The starting design was a helical minibinder of 84 residues, modelled with its third and fourth helices lying against a mostly helical patch of Ribonuclease 3 from Gehongia tenuis. All structures here were predicted, and every effect on binding was judged from those computed interfaces rather than measured.

Target sequence, possibly a single domain of the protein: MEALQKRIAYRFRDPVLLRKALTHTTYAHEVSGCAHNQRLEFLGDAVLQLTVSHRLFLLYRNANEGELSKMRAFVVSEPSLAAAAKRISLGSYLRLGRGEEKCGGREKPSVLADGYEAVIGAIYLDGGFEAARDYVYRELDDEIQRAPEMKCAMDFKTRLQEKLQEQGRKVCYRLIGDEGPEHDKVFTVTAVVDGQDMASGKGRSKKCAEQNAAKAALEILNQPKKV

Starting binder sequence: SLLEKFFELLEKAQKSDDPKEKVELLNEAAKVFLAMSEEEKEEAMKRGISMLMGMFLKAMEKGDEAGKEVQKAVYKLIRVMFLN

Computed backbone of the complex, before any changes:
């Protein structure tokens, strides 16, 4: 507990709140009278949405509502929160039930992200808005500063579809193949525009490969034309 | 129902232009919350948190002493809702 409080740079007045935040539902079901973190997670999500939205609004004054929404979606995404949880080694402090532990729950992005939100909720209840805001601003600053670029990266398929639709054109994606061992496969996908291959992308999932193919196609479409 | 009364109090607090009235309504909402069943409390939390966070932010942006009293009342109600 003290090591985690040092990592998050916040000392709880009520350590029961931190212990509750670290308690997964699977553990609470196995231990009579133990409160779990789901209510704290729910509160933490609200605090996170508010603090990130407000920060983005102040930083990116020329962004419209749709752009701000996409930036926020990146900053508070499961991958972003799981990465933040890993930076503070949150997985090692979680209390998990035996089944969840055996299934690698300490490393699951969903478990880590939920626990991270619960910790934010606990900081808010214990220290108030400013304590939670300061924590979120410090810990997610990189994601917040990169949000304008990363919102584009997360939604290349949608951007390509919209750009092509303006031209009366259509895109689909074709799996070319996969390589590597079963536990470390790399998929290759081609973006096909009006029946012609335009660009390819690789990824650890078919969905990721499609996004990278769309990115490459957009780069081709955005190349300056010669006069 | 107690749940309906709770949200009626929150809506009135949200629409009020009088910080003292907001505080009174939020304190009354806390009393109503404590009288609810566990099922009603769960629904009040799910539906009420965004309204309360909005009121908190609005009071914070005003930055005056009356706004600080509203912030305190909102925070107190949130603590009641999540610790009871």
């Amino acid at each position: 507990m003290e090591a985690l409080q040092k990592r998050i740079a916040y000392r709880f007045r009520d350590p029961v709140l931190l212990r509750k935040a670290l308690t997964h539902t699977t553990y609470a079901h196995e231990v009579s009278g133990c409160a779990h973190n789901q209510r704290l997670e729910f509160l933490g999500d609200a605090v996170l949405q508010l603090t990130v939205s407000h920060r983005l609004f102040l930083l990116y004054r020329n962004a419209n509502e749709g752009e701000l929404s996409k930036m926020r979606a990146f900053v508070v995404s499961e991958p972003s929160l799981a990465a933040a949880a890993k930076r503070i080694s949150l997985g090692s402090y979680l209390r998990l039930g035996r089944g969840e532990e055996k299934c690698g729950g300490r490393e699951k992005p969903s478990v880590l992200a939920d626990g991270y939100e619960a910790v934010i909720g606990a900081i808010y209840l214990d220290g108030g808005f400013e304590a939670a805001r300061d924590y979120v601003y410090r810990e997610l600053d990189d994601e917040i500063q990169r949000a304008p670029e990363m919102k584009c990266a997360m939604d290349f398929k949608t951007r390509l579809q919209e750009k092509l639709q303006e031209q009366g054109r259509k895109v689909c994606y074709r799996l070319i193949g996969d390589e590597g061992p079963e536990h470390d496969k790399v998929f290759t996908v081609t973006a096909v525009v009006d029946g012609q291959d335009m660009a390819s992308g690789k990824g650890r999932s078919k969905k990721c490969a499609e996004q990278n193919a769309a990115k490459a196609a957009l780069e081709i479409l955005n190349q300056p034309k010669k006069v | 129902s107690l749940l309906e009364k709770f949200f009626e109090l929150l809506e009135k607090a949200q629409k009020s232009d009088d910080p003292k009235e907001k505080v009174e309504l939020l304190n009354e909402a806390a009393k109503v919350f404590l009288a609810m069943s566990e099922e009603e409390k769960e629904e009040a939390m799910k539906r009420g948190i965004s309204m309360l966070m909005g009121m908190f932010l609005k009071a914070m942006e005003k930055g005056d002493e009356a706004g600080k009293e509203v912030q305190k009342a909102v925070y107190k109600l949130i603590r009641v809702m999540f610790l009871n």

Along binder helix 3, Met45, Lys46 and Ile49 covered target Arg39, Phe42, Leu43 and Ala46, while Met53 reached target Val47, Leu50 and Tyr124. Binder Leu57 met target Leu50 and His54, binder Glu61 hydrogen-bonded to that histidine, and binder Phe56 and Met60 rested on target Phe129. From helix 4, Tyr75 and Arg79 bonded to the target backbone around Tyr124 and Leu125, and the backbone of Met81 bonded to target Arg39. Binder Ile78 and Phe82 shared the nonpolar surface around target Leu43.

The helix 4 mutation Y75T in the binder was predicted to weaken binding to the target severely. Tyr75 had lain against target Tyr124 and Gly128 while hydrogen-bonding to the backbone of Tyr124 and Leu125. With threonine, the binder could not be placed reliably. Threonine retains a hydroxyl, but it probably lacked the reach and flat surface of the ring.

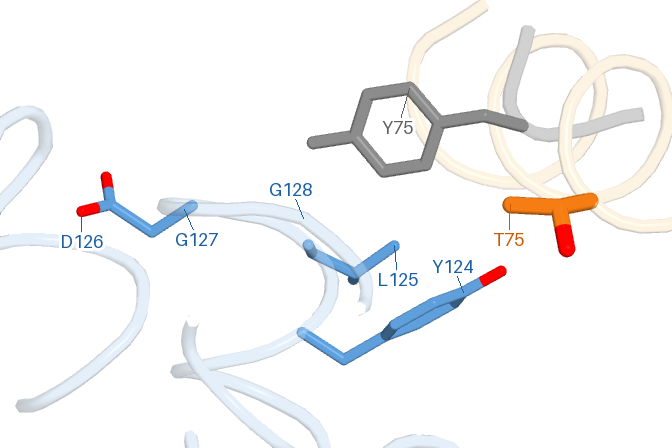
Y75T near target Tyr124, Leu125 and Gly128, with the old side chain in gray, the new one in orange and target residues in blue. Only one of the repeated predictions is pictured each time, with dashes for its possible hydrogen bonds; some don't hold up in repeat predictions, and the text doesn't count them.

In silico, the combination K12R, E40Q, I78V and F82I lowered affinity sharply, leaving no dependable pose. Binder Lys12 in helix 1 and Glu40 in helix 3 had made no lasting target contact. In helix 4, Ile78 had touched target Leu43 and Tyr124, and Phe82 had spanned target Arg39, Phe42, Leu43 and Leu125. Shrinking both may have left this patch poorly covered, although no single mutation could be blamed.

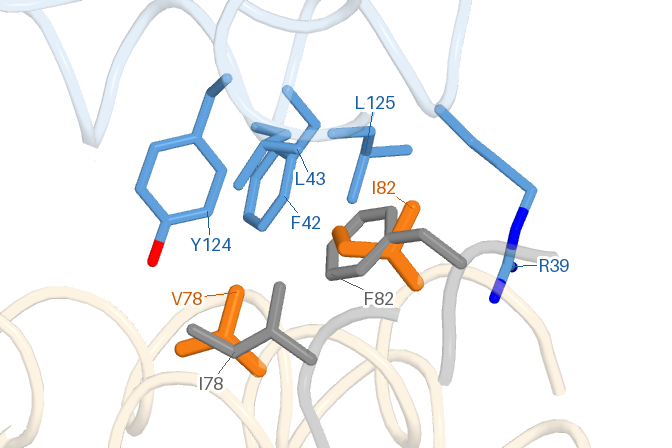
F82I and I78V with target Arg39, Phe42, Leu43, Tyr124 and Leu125.

For E69R, in helix 4, predicted binding was about steady, and the starting design remained the running best. Neither glutamate nor arginine engaged the target consistently, which may be why the charge reversal was tolerated. Elsewhere, binder Ile49 lost target Leu43 and binder Glu61 lost its bond to target His54, at no evident cost.

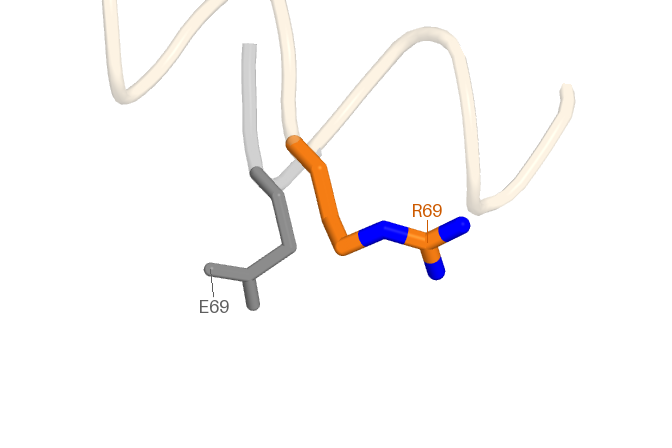
E69R, with no target residue near enough to be drawn.

Together, K46Y, I49L, L57M and F82H in the binder greatly weakened predicted binding, and its position became uncertain. The original helix 3 residues had covered the target from Phe42 to His54, with Phe82 joining from helix 4. A more polar histidine could have been a poor match for target Phe42, Leu43 and Leu125, but its effect was not separated from the others.

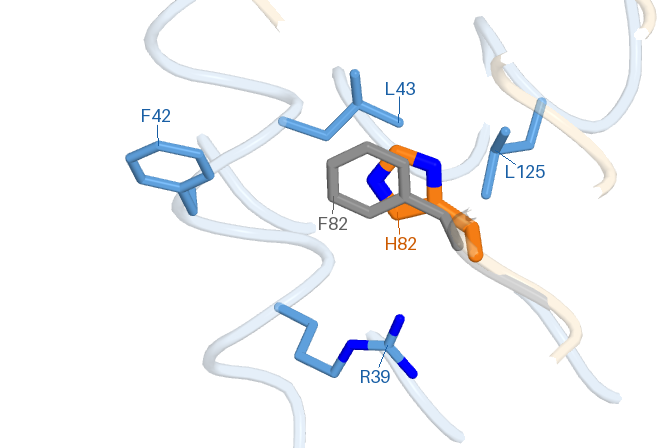
F82H laid onto the earlier design's pose, with target Arg39, Phe42, Leu43 and Leu125.

In silico, R79V in helix 4 cut affinity by a wide margin. Arg79 had hydrogen-bonded to the backbone of target Leu125, and the variant yielded no trustworthy complex. A valine side chain cannot donate such a bond and is also less favorable in a helix, so either property might have contributed.

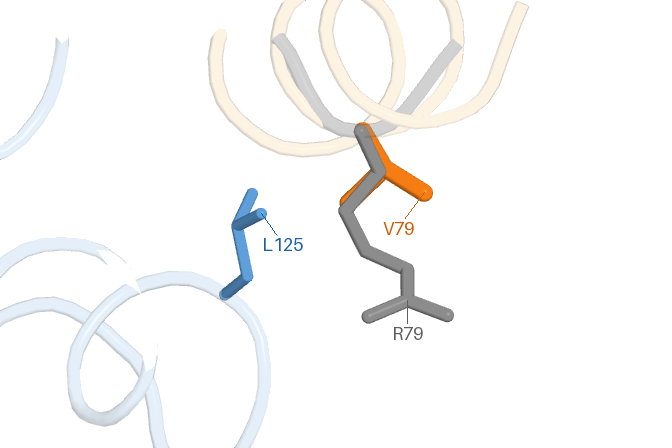
R79V laid onto the earlier design's pose, with target Leu125.

For Y75S, computed binding was far lower, again without a settled pose. Serine removed the ring that had rested on target Tyr124 and Gly128. Taken with the threonine result, this suggested that a hydroxyl on a short side chain could not replace tyrosine's packing and its reach to the target backbone.

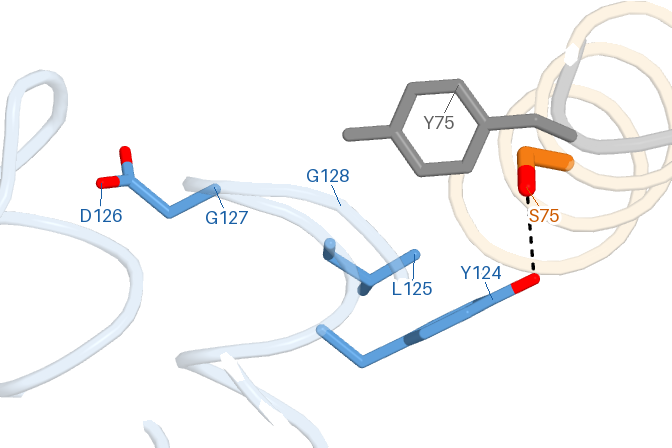
Y75S with target residues Tyr124 through Gly128.

The helix 3 mutation M45L in the binder left predicted binding about as it was, and was not kept. Methionine had lain along target Arg39, whereas leucine met target Phe42, a reasonable partner for an aliphatic group. Any benefit may have been offset elsewhere, since binder Met53, Glu61 and Phe82 lost their contacts with target Val47, His54 and Phe42, respectively.

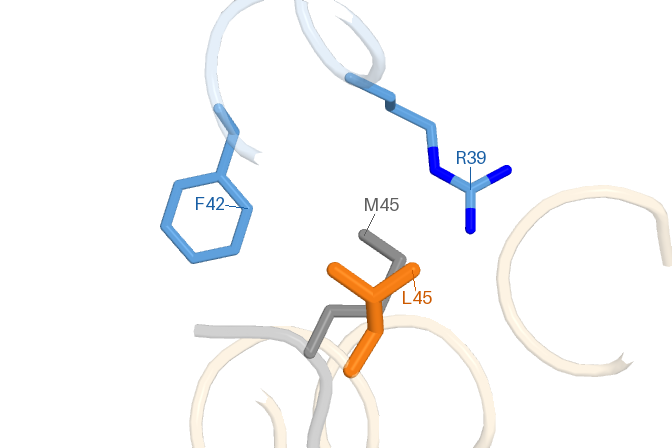
M45L with target Arg39 and Phe42.

In silico, K46H, R79M, M81L and F82I together lowered affinity steeply, and no reliable arrangement emerged. Binder Lys46 had touched target Phe42, while the helix 4 residues had linked target Arg39 and Leu125. Losing the arginine's hydrogen bond and the phenylalanine's broad face was a plausible cause. Binder Met81 had bonded through its backbone, so the role of its side chain was unclear.

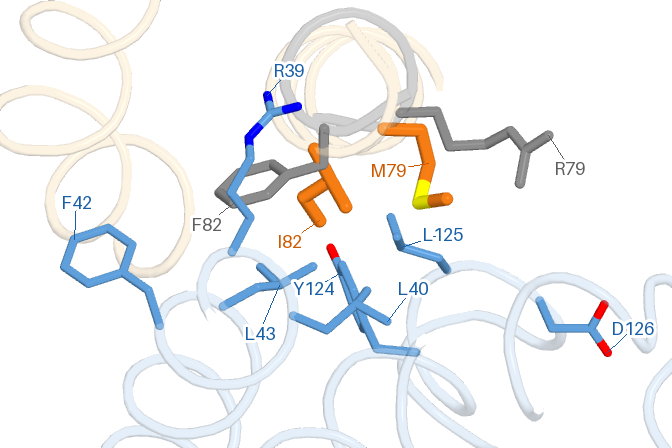
F82I and R79M laid onto the earlier design's pose, with target residues including Arg39, Phe42, Leu43 and Leu125.

For M45I, predicted binding was higher, and this variant became the running best. The side chain exchanged target Arg39 for the ring of target Phe42, while binder Glu61 lost its bond to target His54. Leucine had made the same exchange without a gain, so reaching Phe42 was not a sufficient explanation. Isoleucine, branched closer to the backbone, may have fitted with less disturbance to its neighbors.

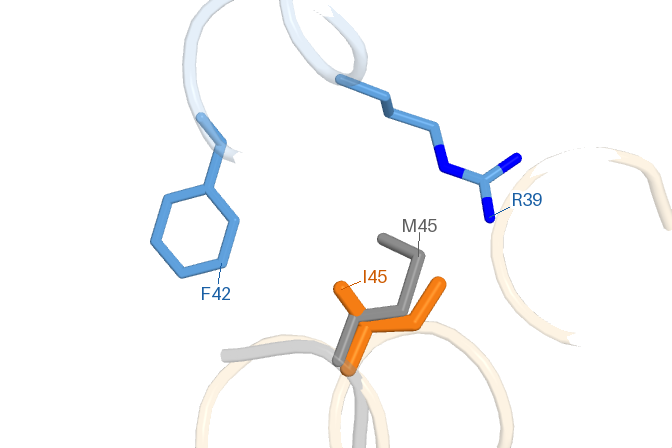
M45I with target Arg39 and Phe42.

On this new background, I49F, F56I, M60I and M81F in the binder weakened modelled binding drastically and left the pose unresolved. In the running best, binder Ile49 touched target Phe42, binder Phe56 and Met60 touched target Phe129, and the Met81 backbone bonded to target Arg39. The new rings may have crowded one end of the interface while the isoleucines loosened the other.

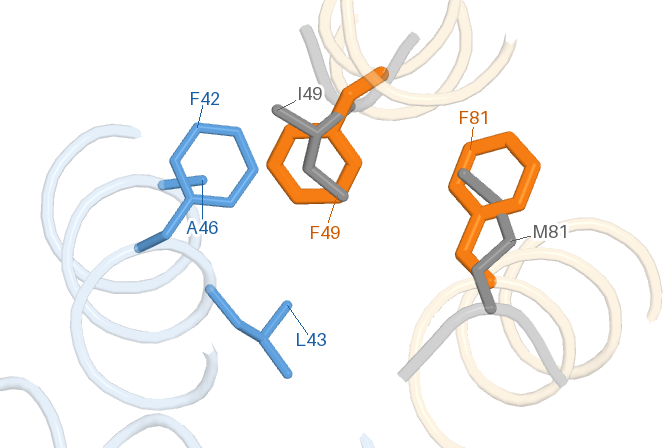
I49F and M81F with target Phe42, Leu43 and Ala46.

In silico, K12R, K41R, I49L and F56A together lowered affinity. Binder positions 12 and 41 had no regular target contact before or after. Leu49 kept target Phe42 and added Leu43 and Ala46, and binder Leu57 gained target His54. However, Ala56 no longer reached target Phe129, and binder Tyr75 lost its bond to the backbone of target Tyr124. These losses seemed to outweigh the added packing.

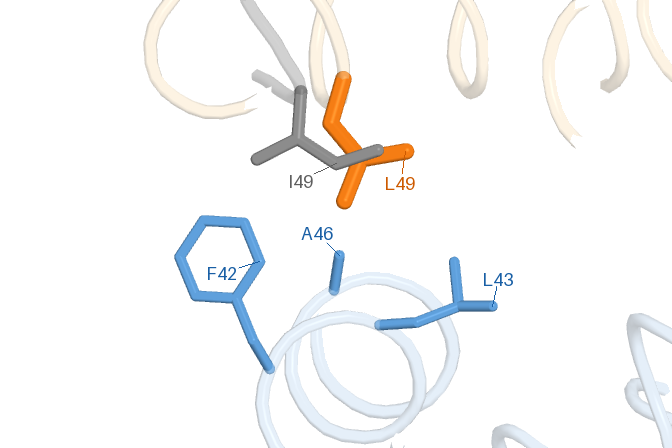
I49L with target Phe42, Leu43 and Ala46.

For E61Q and K62A in helix 3, combined with V74I and I78V in helix 4, predicted binding was higher, and all were carried into the running best. Only position 78 consistently touched the target, with valine retaining isoleucine's partners, Leu43 and Tyr124. Binder Leu57 gained target His54, while binder Met53 lost target Ala46 and Val47. The contacts did not clearly explain the gain, and the credit belonged to the set.

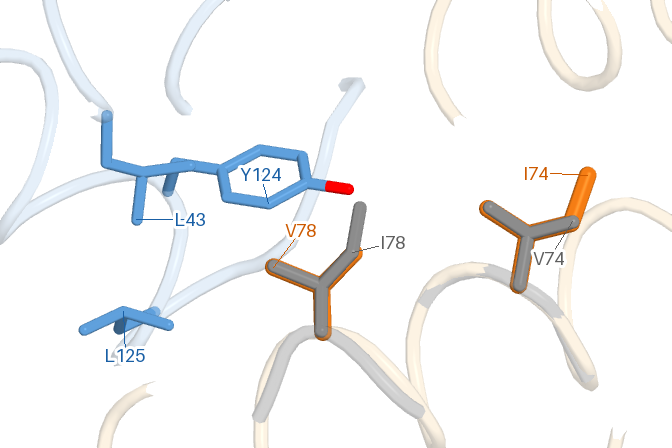
I78V and V74I with target Leu43, Tyr124 and Leu125.

The helix 3 mutation F56A in the binder, now made alone, weakened predicted binding. Contact with target Phe129 disappeared, presumably because a methyl group could not stand in for an aromatic ring. Binder Tyr75 also lost its bonds to the backbone of target Tyr124 and Gly128, hinting that Phe56 helped seat this region. New contacts from binder Met53 to target Ala46 and from Tyr75 to target Leu125 apparently did not compensate.

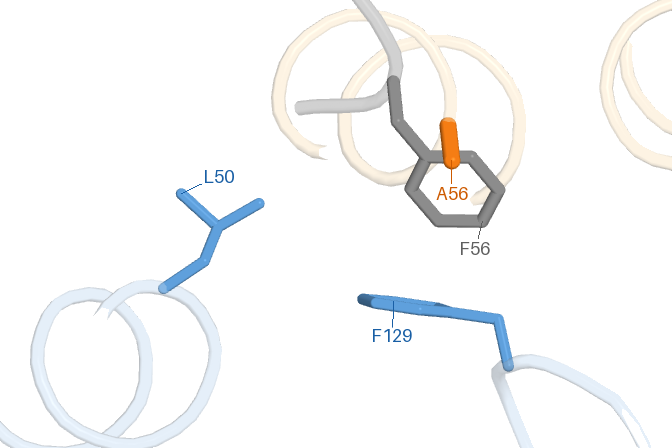
F56A with target Leu50 and Phe129.

In silico, the reversion V78I did not appreciably alter affinity, so valine stayed. Both branched side chains sat against target Leu43 and Tyr124. Binder Met53 regained target Ala46, and binder Glu42 lost a salt bridge with target Arg39. This near tie suggested that I78V alone had not driven the earlier gain.

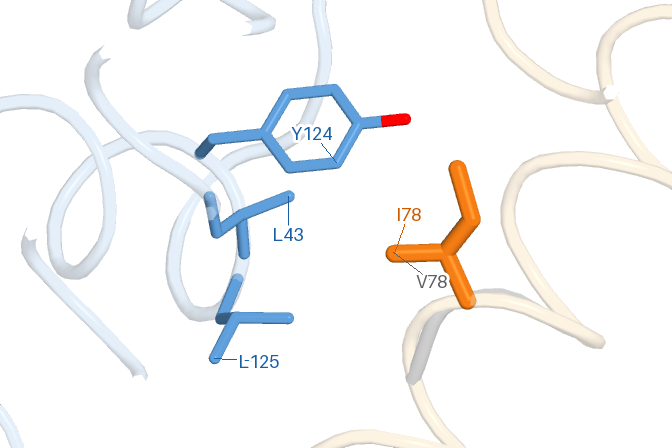
V78I with target Leu43, Tyr124 and Leu125.

For I49L on its own, computed binding was higher, giving a new running best. From helix 3, isoleucine had touched only target Phe42, whereas leucine also reached Leu43 and Ala46. Branching farther from the backbone probably spread the same volume better over this nonpolar surface. The gain came even though binder Glu42 lost its salt bridge to target Arg39 and binder Met53 left target Tyr124. Companion mutations may have masked this benefit in earlier variants.

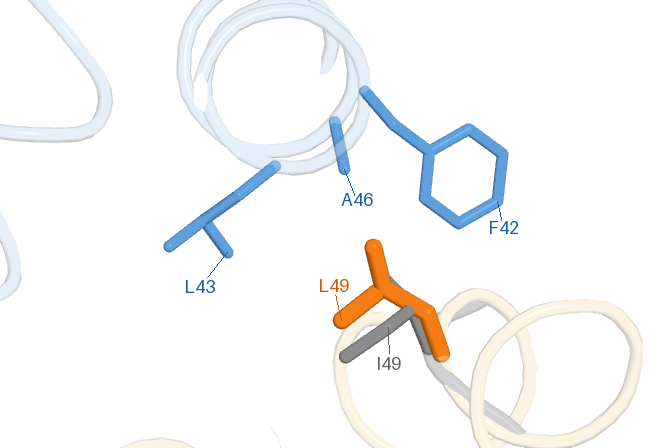
I49L with target Phe42, Leu43 and Ala46.

The helix 3 mutation S50R in the binder left predicted binding essentially unchanged and was not retained. Although next to binder Leu49, neither serine nor arginine held a target contact, so the added charge apparently found no partner.

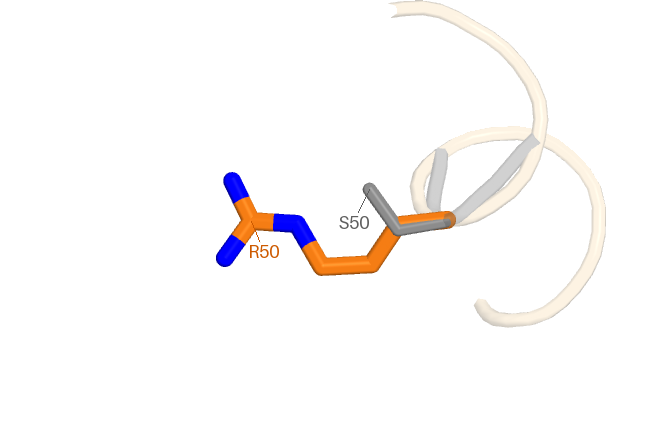
S50R, with no target residue near enough to be drawn.

In silico, L49I, F56A, Y75S and F82I together lowered affinity greatly. Binder Ile49 lost target Ala46, and binder Ile82 lost target Phe42. Ser75 only grazed target Tyr124, without tyrosine's bonds to the backbone of Tyr124, Leu125 and Gly128. Binder Ala56 still touched target Phe129 here, and binder Ile45 and Leu83 picked up target Arg39 and Leu125, respectively. The removal of so much aromatic surface, along with the hydrogen bonds, probably dominated.

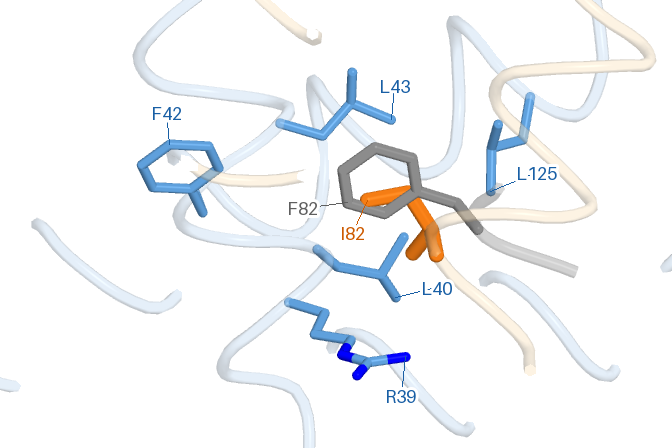
F82I with target Arg39, Leu40, Phe42, Leu43 and Leu125.

For L10V, in helix 1, predicted binding was about steady, and the running best stood. Neither side chain had a persistent target contact, consistent with the small effect, although binder Val78 lost touch with target Leu43.

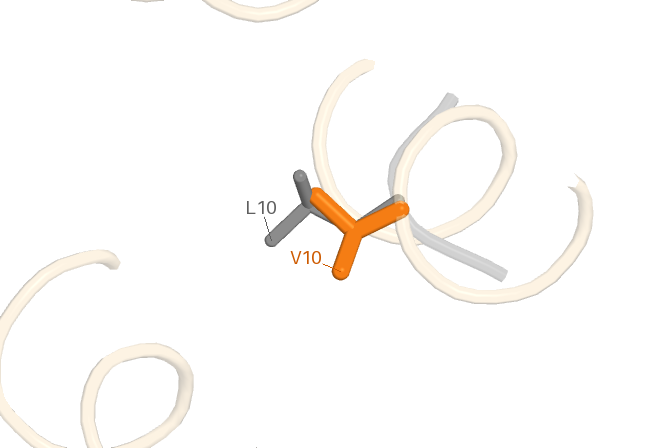
L10V, with no target residue near enough to be drawn.

The overall best was the variant produced by the lone I49L mutation, carrying M45I, I49L, E61Q, K62A, V74I and I78V relative to the start. It was predicted to bind far better than the starting design, and its interface was modelled with confidence.

Final binder sequence: SLLEKFFELLEKAQKSDDPKEKVELLNEAAKVFLAMSEEEKEEAIKRGLSMLMGMFLKAMQAGDEAGKEVQKAIYKLVRVMFLN

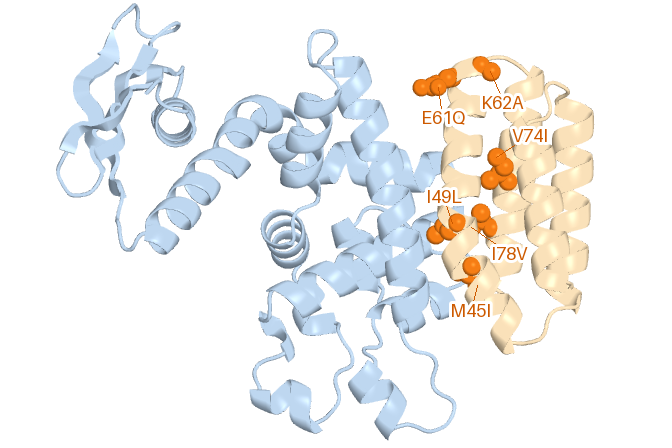
The whole final complex, with the target in pale blue, the binder in pale orange and side chains that differ from the start as orange spheres.

Overall, the predictions favored closely fitted nonpolar side chains combined with hydrogen bonds to the target backbone. On binder helix 3, they favored isoleucine at 45 against target Phe42, leucine at 49 across target Phe42, Leu43 and Ala46, and phenylalanine at 56 against target Phe129. Binder Leu57 and Met60 extended this face over target Leu50, His54 and Phe129, though neither was varied alone.

On helix 4, they favored tyrosine at 75 for the target backbone at Tyr124, Leu125 and Gly128, arginine at 79 for the backbone of target Leu125, and either valine or isoleucine at 78. The backbone of binder Met81 held target Arg39, and binder Phe82 bridged target Arg39, Phe42, Leu43 and Leu125. Every variant replacing Phe82 fared far worse in the models, although always alongside other mutations. The clearest things to avoid were short side chains at binder positions 56, 75 and 79, while arginines added at the noncontacting positions 50 and 69 brought no predicted benefit.